# A nanobody against the loops and strands of a cupin domain

A leucine flanked by a glycine and a pair of aspartates marks this site on a cupin type-2 domain-containing protein from leotiomyceta. Beside its loop lie a strand bearing a phenylalanine and a second loop that begins with proline and lysine.

Target sequence: MSKSESIPRLLDSFTEKWSPRLVAAVNDHHVKVAKVDGEFIWHSHPNSDELFYLLAGKLTIELEGLDDVVMQVGDMFVVPKGVRHRPVAEEASIMMVEHESTINTGDETSSERTKQVEDARGQY

Starting nanobody: DVQLVESGGGVVQPGGSLRLSCVASGYTGSFSFMGWYRQAPGKEREKVAHILYNGQALYADSAKGRFTISRDESKNTVYLQMNSLRPEDTAAYYCRARPYGTDDDYWGQGTLVTVSS

Folding the sequences together gives this model.
């Protein structure tokens, strides 16, 4: 039924920023990709760690009370659950791994930046 | 309740080394991070280094290349190896820890580092 997923082809299929696409599920965790640019909101995920993997562009993860994480393409970094952070990007493409219940705006439940995750598996 | 006890401070000459330890007790789970802060007389407390639960380390610019943070999980202890010490490193050094999955920070009482002749 399912075939391999192609992150490059998926990324070529959309232009929306901050709008995650589901690419795979591994147990109770989702692999998502997104195009991101500018500053997101400060937030935390109370129930999930969040792995960031930088595929292209520039990404800095600002962490409340900790030093900023300036990422190079190919780097990964895991934000532990409960740690407030803000991604800041310049035309970046990222992969994320996080628990299936995770909402992009995290603990900011009423934010207008909240996005439903589009299931992109086999749809590009 | 989490309790943090620092040790290893002392008086050392410029260019010397010290290793600070912070032992955590009263908690059996993981920490999202443990780390070190310092406060020199008349200055605000500043970040030095942090180690995240997965072993990732973060350093302030003043610490890079001279200080190394590490952890011994079997002893629930975090270390700060301080090399090439300078008089401006003189400060009280404090351990900070956040239990995994919480936003609760715990602090030790501090250990004094003095770098002078």
């Amino acid at each position: 039924m399912s075939k391999s997923e192609s992150i490059p082809r998926l990324l070529d299929s959309f232009t929306e920023k901050w709008s995650p696409r589901l690419v795979a599920a591994v147990n109770d965790h989702h692999v998502k990709v997104a195009k991101v640019d500018g500053e997101f909101i400060w937030h935390s995920h109370p129930n999930s760690d969040e792995l960031f993997y930088l595929l292209a562009g520039k990404l800095t993860i600002e962490l409340e009370g900790l030093d900023d994480v300036v990422m190079q393409v190919g780097d990964m970094f895991v934000v532990p659950k409960g740690v407030r952070h803000r991604p800041v990007a310049e035309e970046a493409s990222i992969m994320m791994v996080e628990h299936e219940s995770t909402i992009n705006t995290g603990d900011e439940t009423s934010s207008e930046r909240t996005k439903q995750v589009e299931d992109a598996r086999g749809q590009y | 309740d989490v309790q943090l006890v620092e040790s290893g401070g002392g008086v050392v000459q410029p260019g010397g080394s010290l290793r600070l330890s912070c032992v955590a007790s009263g908690y059996t789970g993981s920490f999202s991070f443990m780390g070190w802060y310092r406060q020199a007389p008349g200055k605000e407390r500043e970040k030095v280094a942090h180690i995240l639960y997965n072993g990732q380390a973060l350093y302030a610019d003043s610490a890079k290349g001279r200080f190394t943070i590490s952890r011994d999980e079997s002893k629930n202890t975090v270390y700060l190896q301080m090399n090439s010490l300078r008089p401006e490193d003189t400060a009280a050094y404090y351990c900070r820890a956040r239990p995994y999955g919480t936003d609760d920070d715990y602090w030790g009482q501090g250990t004094l580092v003095t770098v002078s002749s």

Numbering runs sequentially along each chain, without an antibody scheme. All structures and binding effects here are computed estimates that only experiments could confirm.

At the start, the binder's Phe33, Lys47 and His50 surrounded target Leu66, while its Tyr37 and Arg96 hydrogen-bonded to the backbone of target Gly65. Binder Leu52 and Gln56 met the target's Phe77, binder Ser32 and Tyr53 met its Pro80, and binder Tyr100 reached its Asp49 and Lys81. Each design was built on the working design, the most favorable so far, and compared with it. All edits were to the binder.

## CDR3 beside the target's Lys81 and Gly82

The first design carried R98F, replacing a CDR3 arginine that only grazed target Gly82. It was predicted to bind more weakly. The complex could not be modelled reliably, leaving the phenylalanine's contacts unknown, and so faint an original contact hardly explains the result.

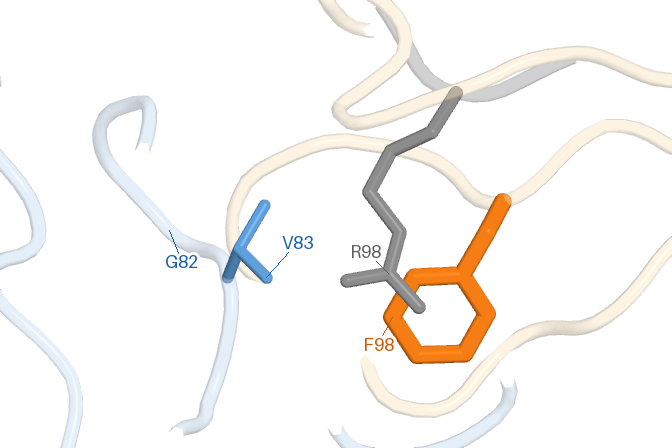
R98F near target Gly82 and Val83, with the old side chain in gray, the new one in orange and target residues in blue. Throughout, dashed lines are the polar contacts of just the one model drawn; the text counts only contacts that most of the models share.

G101R put a long, charged side chain where CDR3 Gly101 had brushed target Lys81. The modelled interaction got weaker, and no dependable binding arrangement emerged. The loop may need glycine's flexibility, or the arginine may have been repelled by the lysine.

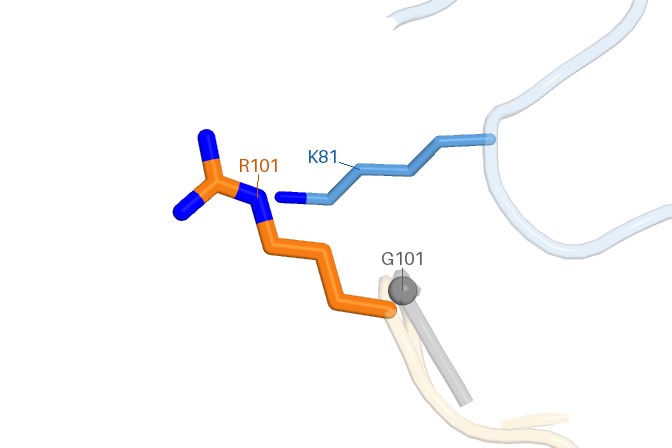
G101R beside target Lys81, with the variant laid onto the earlier design's pose.

R98V exchanged the arginine near target Gly82 for a small, branched residue. This was a poorer predicted binder, again with an uncertain placement. Since valine and phenylalanine both fell short, the loss of arginine seems a likelier cause than the size of its replacement.

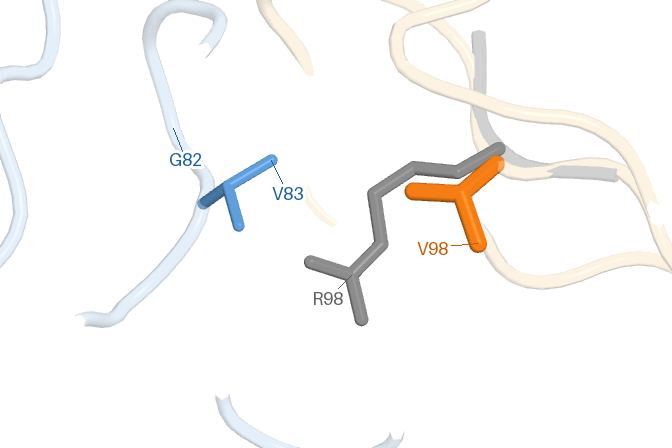
R98V near target Gly82 and Val83, superimposed on the earlier design's pose.

## Around target Pro80 and the Leu66 loop

Y53V/R96Y altered CDR2 Tyr53, which lay against target Pro80, and CDR3 Arg96, which hydrogen-bonded to the backbone of target Gly65. The pair was predicted to be damaging. No trustworthy structure resulted, and either the missing ring or the missing arginine could have been responsible.

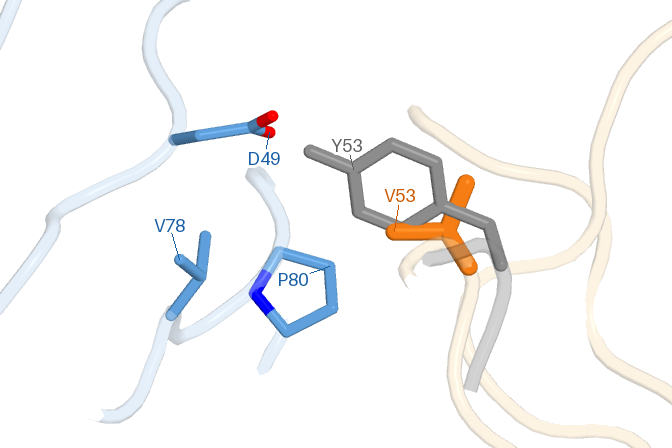
Y53V with target Asp49, Val78 and Pro80, laid onto the earlier design's pose.

In Y59V/T102L, CDR2 Tyr59 had been in marginal contact with target Asp67, and CDR3 Thr102 had no lasting partner on the target. The design was predicted to bind more weakly. Its position on the target was unresolved, and the sparse original contacts offer no explanation.

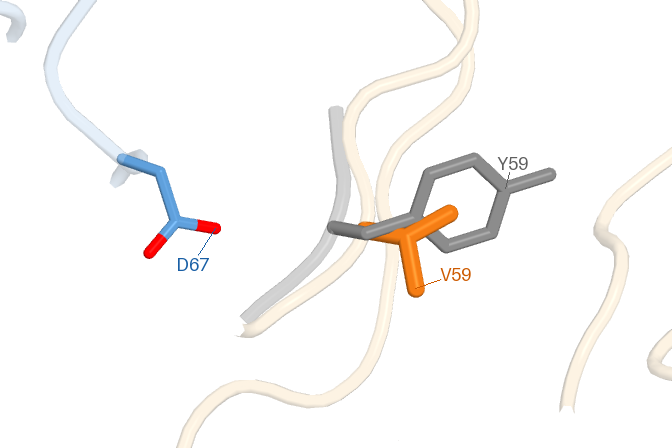
Y59V near target Asp67, overlaid on the earlier design's pose.

S32D introduced an acid in CDR1, where Ser32 rested against target Pro80. The modelled interaction weakened, without a reliable structure to inspect. A carboxylate is costly to strip of water and was probably a poor neighbor for the nonpolar proline ring.

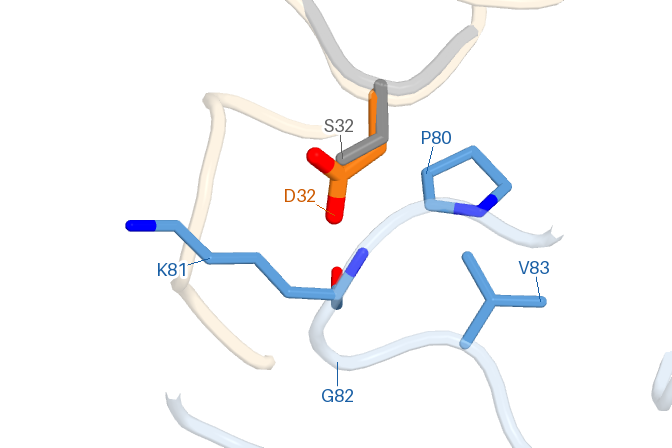
S32D beside target Pro80, Lys81, Gly82 and Val83, placed on the earlier design's pose.

Y59R/G101R placed arginines at two peripheral positions, where Tyr59 skimmed target Asp67 and Gly101 skimmed target Lys81. The result was a poorer predicted binder whose docking remained uncertain. G101R had already been unfavorable alone, so this says little about arginine at position 59.

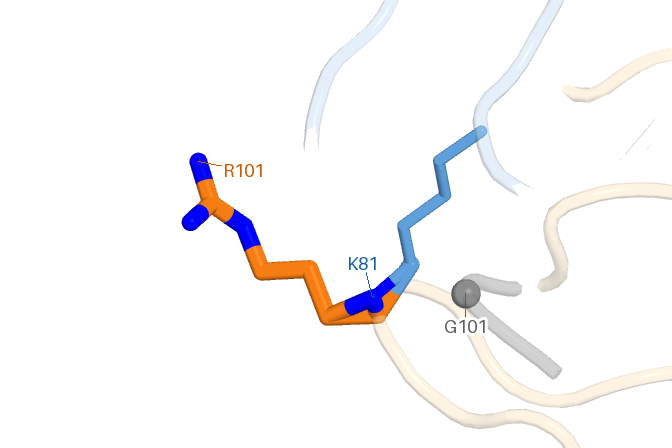
G101R of the paired design, near target Lys81.

L58Y enlarged a CDR2 leucine that lightly touched target Leu63, Leu66, Asp67, Val69 and Phe77. The edit was predicted to be damaging, and the model settled on no convincing complex. With so many neighbors close by, a rigid ring may have been hard to accommodate.

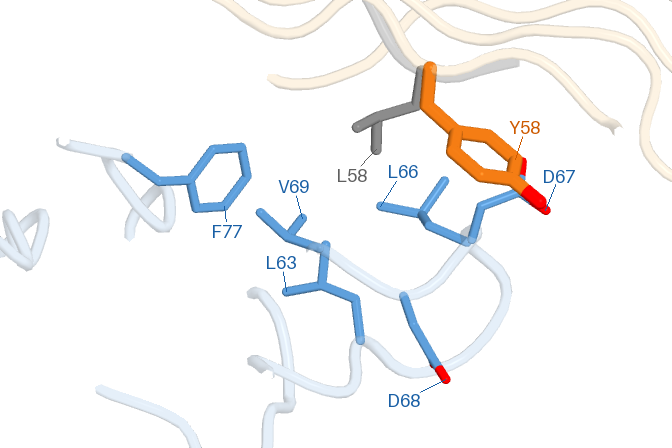
L58Y among target Leu63, Leu66, Asp67, Asp68, Val69 and Phe77, laid onto the earlier design's pose.

Y53D replaced the tyrosine lying against target Pro80 with an acid. Predicted binding was weaker, and the new contacts could not be established. Both substitutions tried here removed an aromatic face, a common partner for proline, which suggests that the ring mattered. Aspartate may also have been repelled by target Asp49.

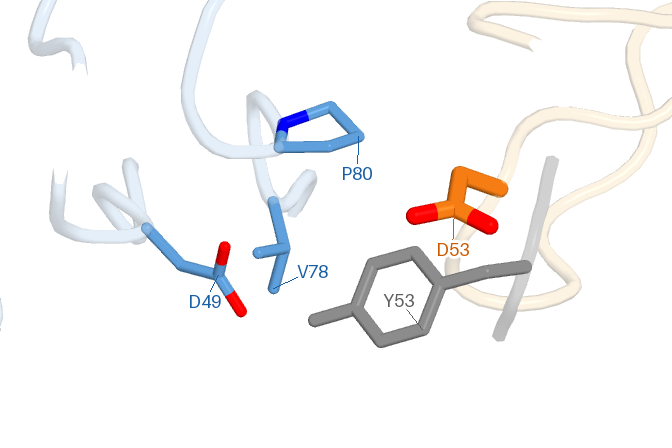
Y53D with target Asp49, Val78 and Pro80.

## The body of CDR3

P99G/D103S changed two CDR3 residues, neither of which held a consistent contact with the target. The pair was predicted to be advantageous and became the working design. The new residues also stayed clear of the target, but contacts shifted elsewhere: binder Leu52 reached target Pro80, binder Gln56 met target Val78, and binder Leu58 settled against target Leu66. Binder Tyr100 lost its hydrogen bond to target Asp49. A more flexible or less acidic loop may have let the nanobody seat differently, though neither edit can be credited alone.

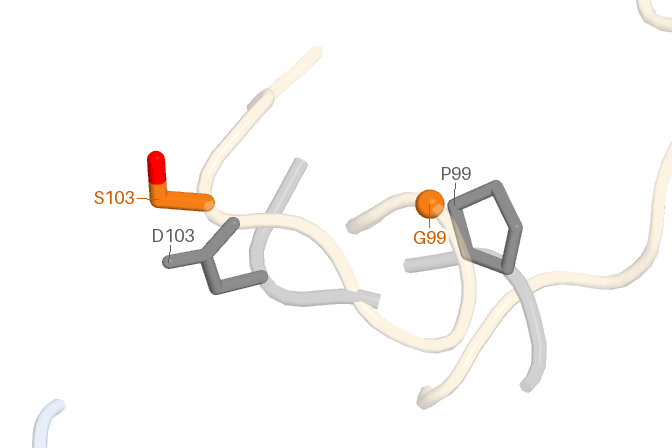
P99G/D103S, with no target residue close enough to be drawn.

R98F/G101Q was built on that background, where Arg98 formed a salt bridge with target Glu64 and Gly101 made no persistent contact. The modelled interaction got much weaker, and the binding arrangement was left in doubt. Losing the salt bridge may have contributed, but R98F had also been unfavorable before that bridge appeared.

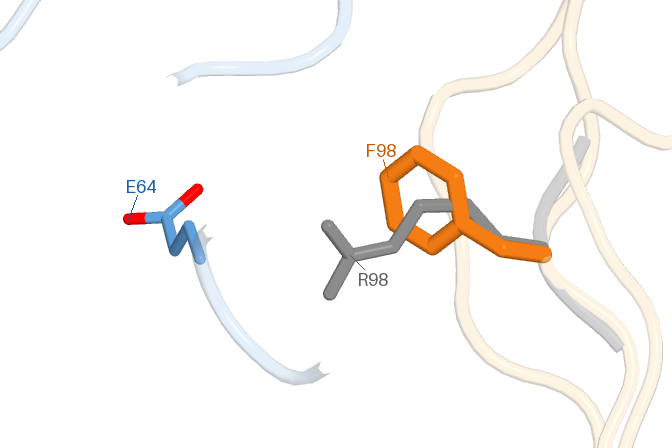
R98F near target Glu64, with the variant laid onto the earlier design's pose.

## The patch of target Leu66, Phe77 and Pro80

L52F enlarged the CDR2 leucine that sat against target Phe77 and Pro80. This design was predicted to bind far more tightly and was carried forward. The phenylalanine kept both partners and also reached target Leu66. Its broad ring probably filled the hydrophobic patch more completely, linking the two target loops across the strand. Binder Ser32 met target Pro80 again, the bond from binder Tyr100 to target Asp49 returned, and binder Leu58 shifted from the target's Leu66 and Phe77 toward its Val69.

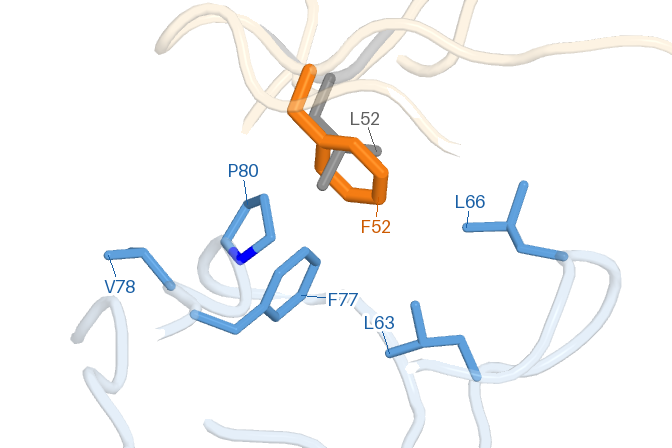
L52F among target Leu63, Leu66, Phe77, Val78 and Pro80.

R98F was then tried alone on the new working design, in which Arg98 had no regular contact with the target. It was a much poorer predicted binder, with no dependable placement. Direct contacts do not account for this, so the arginine may instead support the shape of CDR3.

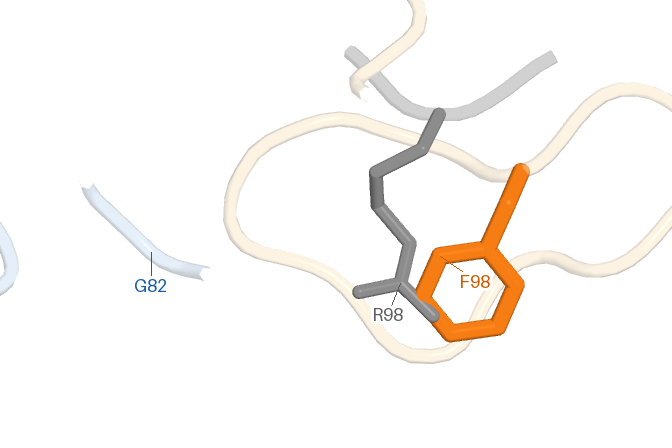
R98F near target Gly82.

F33L/L58R changed CDR1 Phe33, which pressed against target Leu66, and CDR2 Leu58, which lay along target Asp67 and Val69. Together the edits were predicted to be damaging. Binder Leu33 still touched Leu66, while binder Arg58 hydrogen-bonded to the backbone of target Asp67 and Asp68 and leaned against Val69 and Phe77. The binder's Tyr53 also reached target Lys81, and its Arg98 bonded to the backbone of target Glu64. However, binder Ser32 left target Pro80, binder Lys47 stopped packing against Leu66, and the Tyr100 bond to Asp49 disappeared. The new polar contacts apparently did not make up for these losses, which cannot be assigned to either edit.

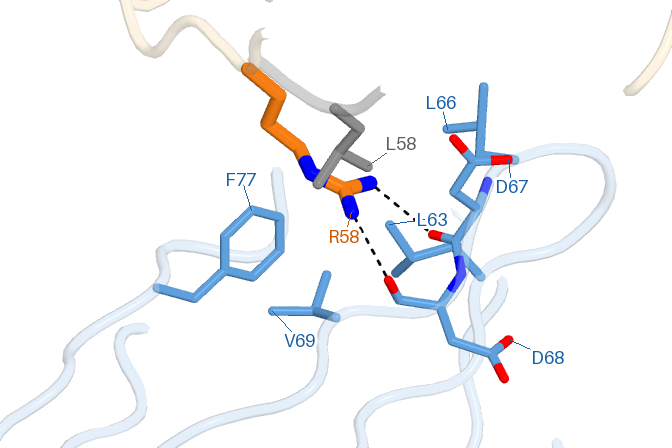
L58R with target Leu63, Leu66, Asp67, Asp68, Val69 and Phe77.

## Positions at the margins of the interface

A57T changed a CDR2 alanine that had no sustained contact with the target. The modelled interaction got stronger, and the edit joined the working design. Threonine made no lasting contact either, and the salt bridge between binder Lys47 and target Asp67 was lost, so the contacts do not explain the gain. The branched side chain may have steadied the strand between binder Gln56 and Leu58.

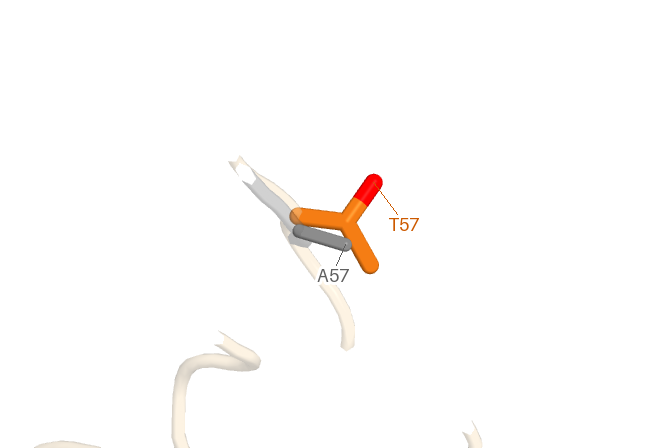
A57T, with no target residue near enough to be shown.

R98F/G101Q was applied again, now with Arg98 free of the target and Gly101 just brushing target Lys81. The design was predicted to bind much more weakly. This time the complex could be modelled, and neither new residue engaged the target consistently. Binder Ser32 lost target Pro80, binder Leu58 lost target Val69, and binder Tyr100 no longer hydrogen-bonded to target Asp49. Such scattered losses suggest that altering CDR3 disturbed the seating of the whole nanobody.

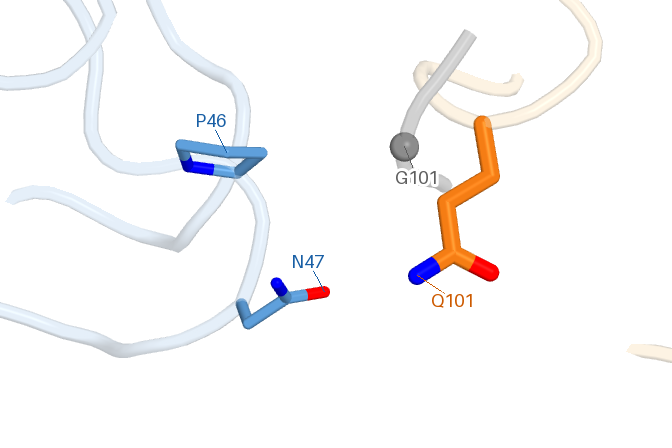
G101Q near target Pro46 and Asn47, with the old binder laid onto the new pose.

R98F followed by itself, removing the same arginine, which still had no stable partner on the target. It was predicted to be severely damaging, and no credible complex was obtained. The glutamine was therefore not needed for a large loss, and an indirect role for Arg98 remained the likeliest reading.

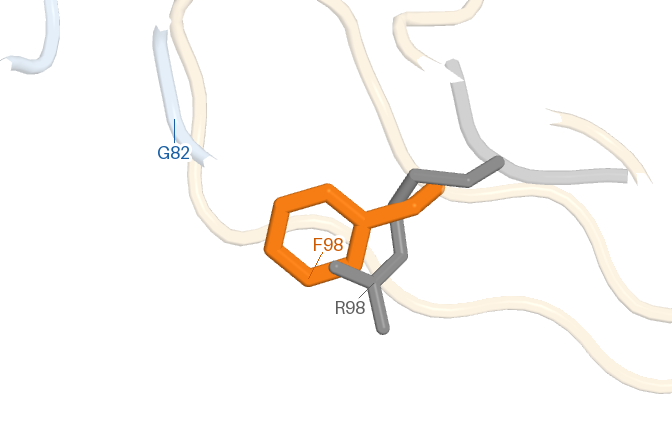
R98F alone, beside target Gly82.

D105S removed an acid near the end of CDR3 that made no regular contact with the target. The outcome was a far poorer predicted binder. Serine also stayed off the target. Binder Tyr53 gained contact with target Lys81, but the binder's Ser32 left target Pro80, its Leu58 left target Asp67, and its Lys47 lost the hydrogen bond to the Leu66 backbone. Asp105 may help organize CDR3, perhaps by pairing with a nearby binder arginine, although no such pairing was established.

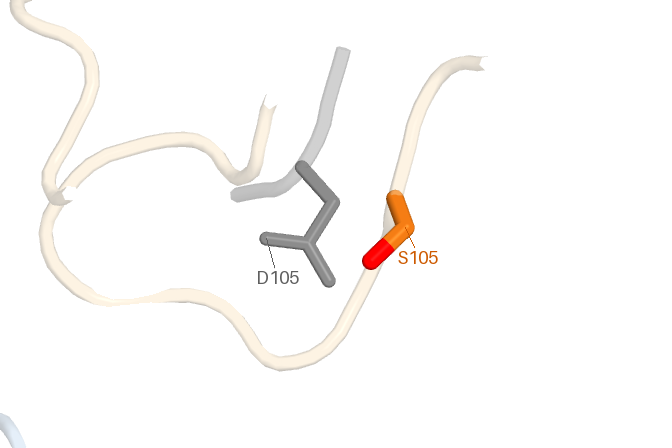
D105S, with no target residue close enough to appear.

## The complete interface

The best design overall carried L52F/A57T/P99G/D103S. It was predicted to bind far more tightly than the starting nanobody, and its interface was modelled with confidence.

Final nanobody: DVQLVESGGGVVQPGGSLRLSCVASGYTGSFSFMGWYRQAPGKEREKVAHIFYNGQTLYADSAKGRFTISRDESKNTVYLQMNSLRPEDTAAYYCRARGYGTSDDYWGQGTLVTVSS

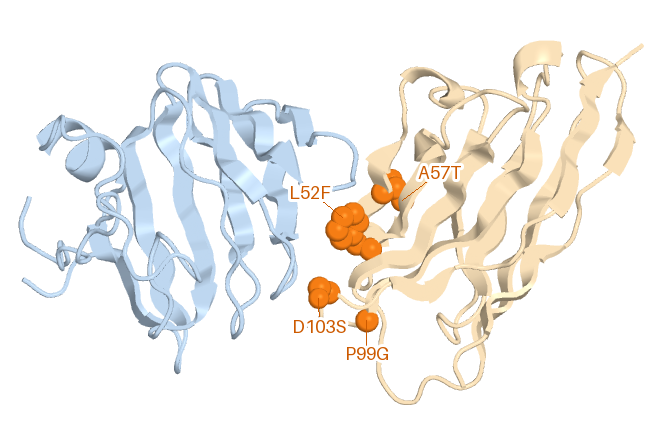
The whole final complex, with the target in pale blue, the binder in pale orange and side chains that differ from the start as orange spheres.

The predictions favor a binder that covers the target's Leu66, Phe77 and Pro80 with hydrophobic surface. Phenylalanine at binder position 52, spanning that patch, was the clearest single gain. Around it, the favored design kept Phe33, Lys47 and His50 against target Leu66, a small neutral Ser32 and aromatic Tyr53 against target Pro80, and a compact Leu58 beside target Val69.

Polar contacts framed this core. Binder Tyr37 and Arg96 hydrogen-bonded to the backbone of target Gly65, Lys47 to that of Leu66, and Gln56 to that of Val78, while binder Tyr53 and Tyr100 both bonded to target Asp49. Most of these residues were never varied alone, so their importance is inferred from the modelled structure.

Away from direct contact, the predictions favor threonine at binder position 57, the Gly99 and Ser103 pair, and retention of Arg98, Gly101 and Asp105. They argue against acids facing target Pro80, tyrosine at binder position 58, hydrophobic replacements for Arg98, and treating a CDR3 residue as expendable because it scarcely touches the target.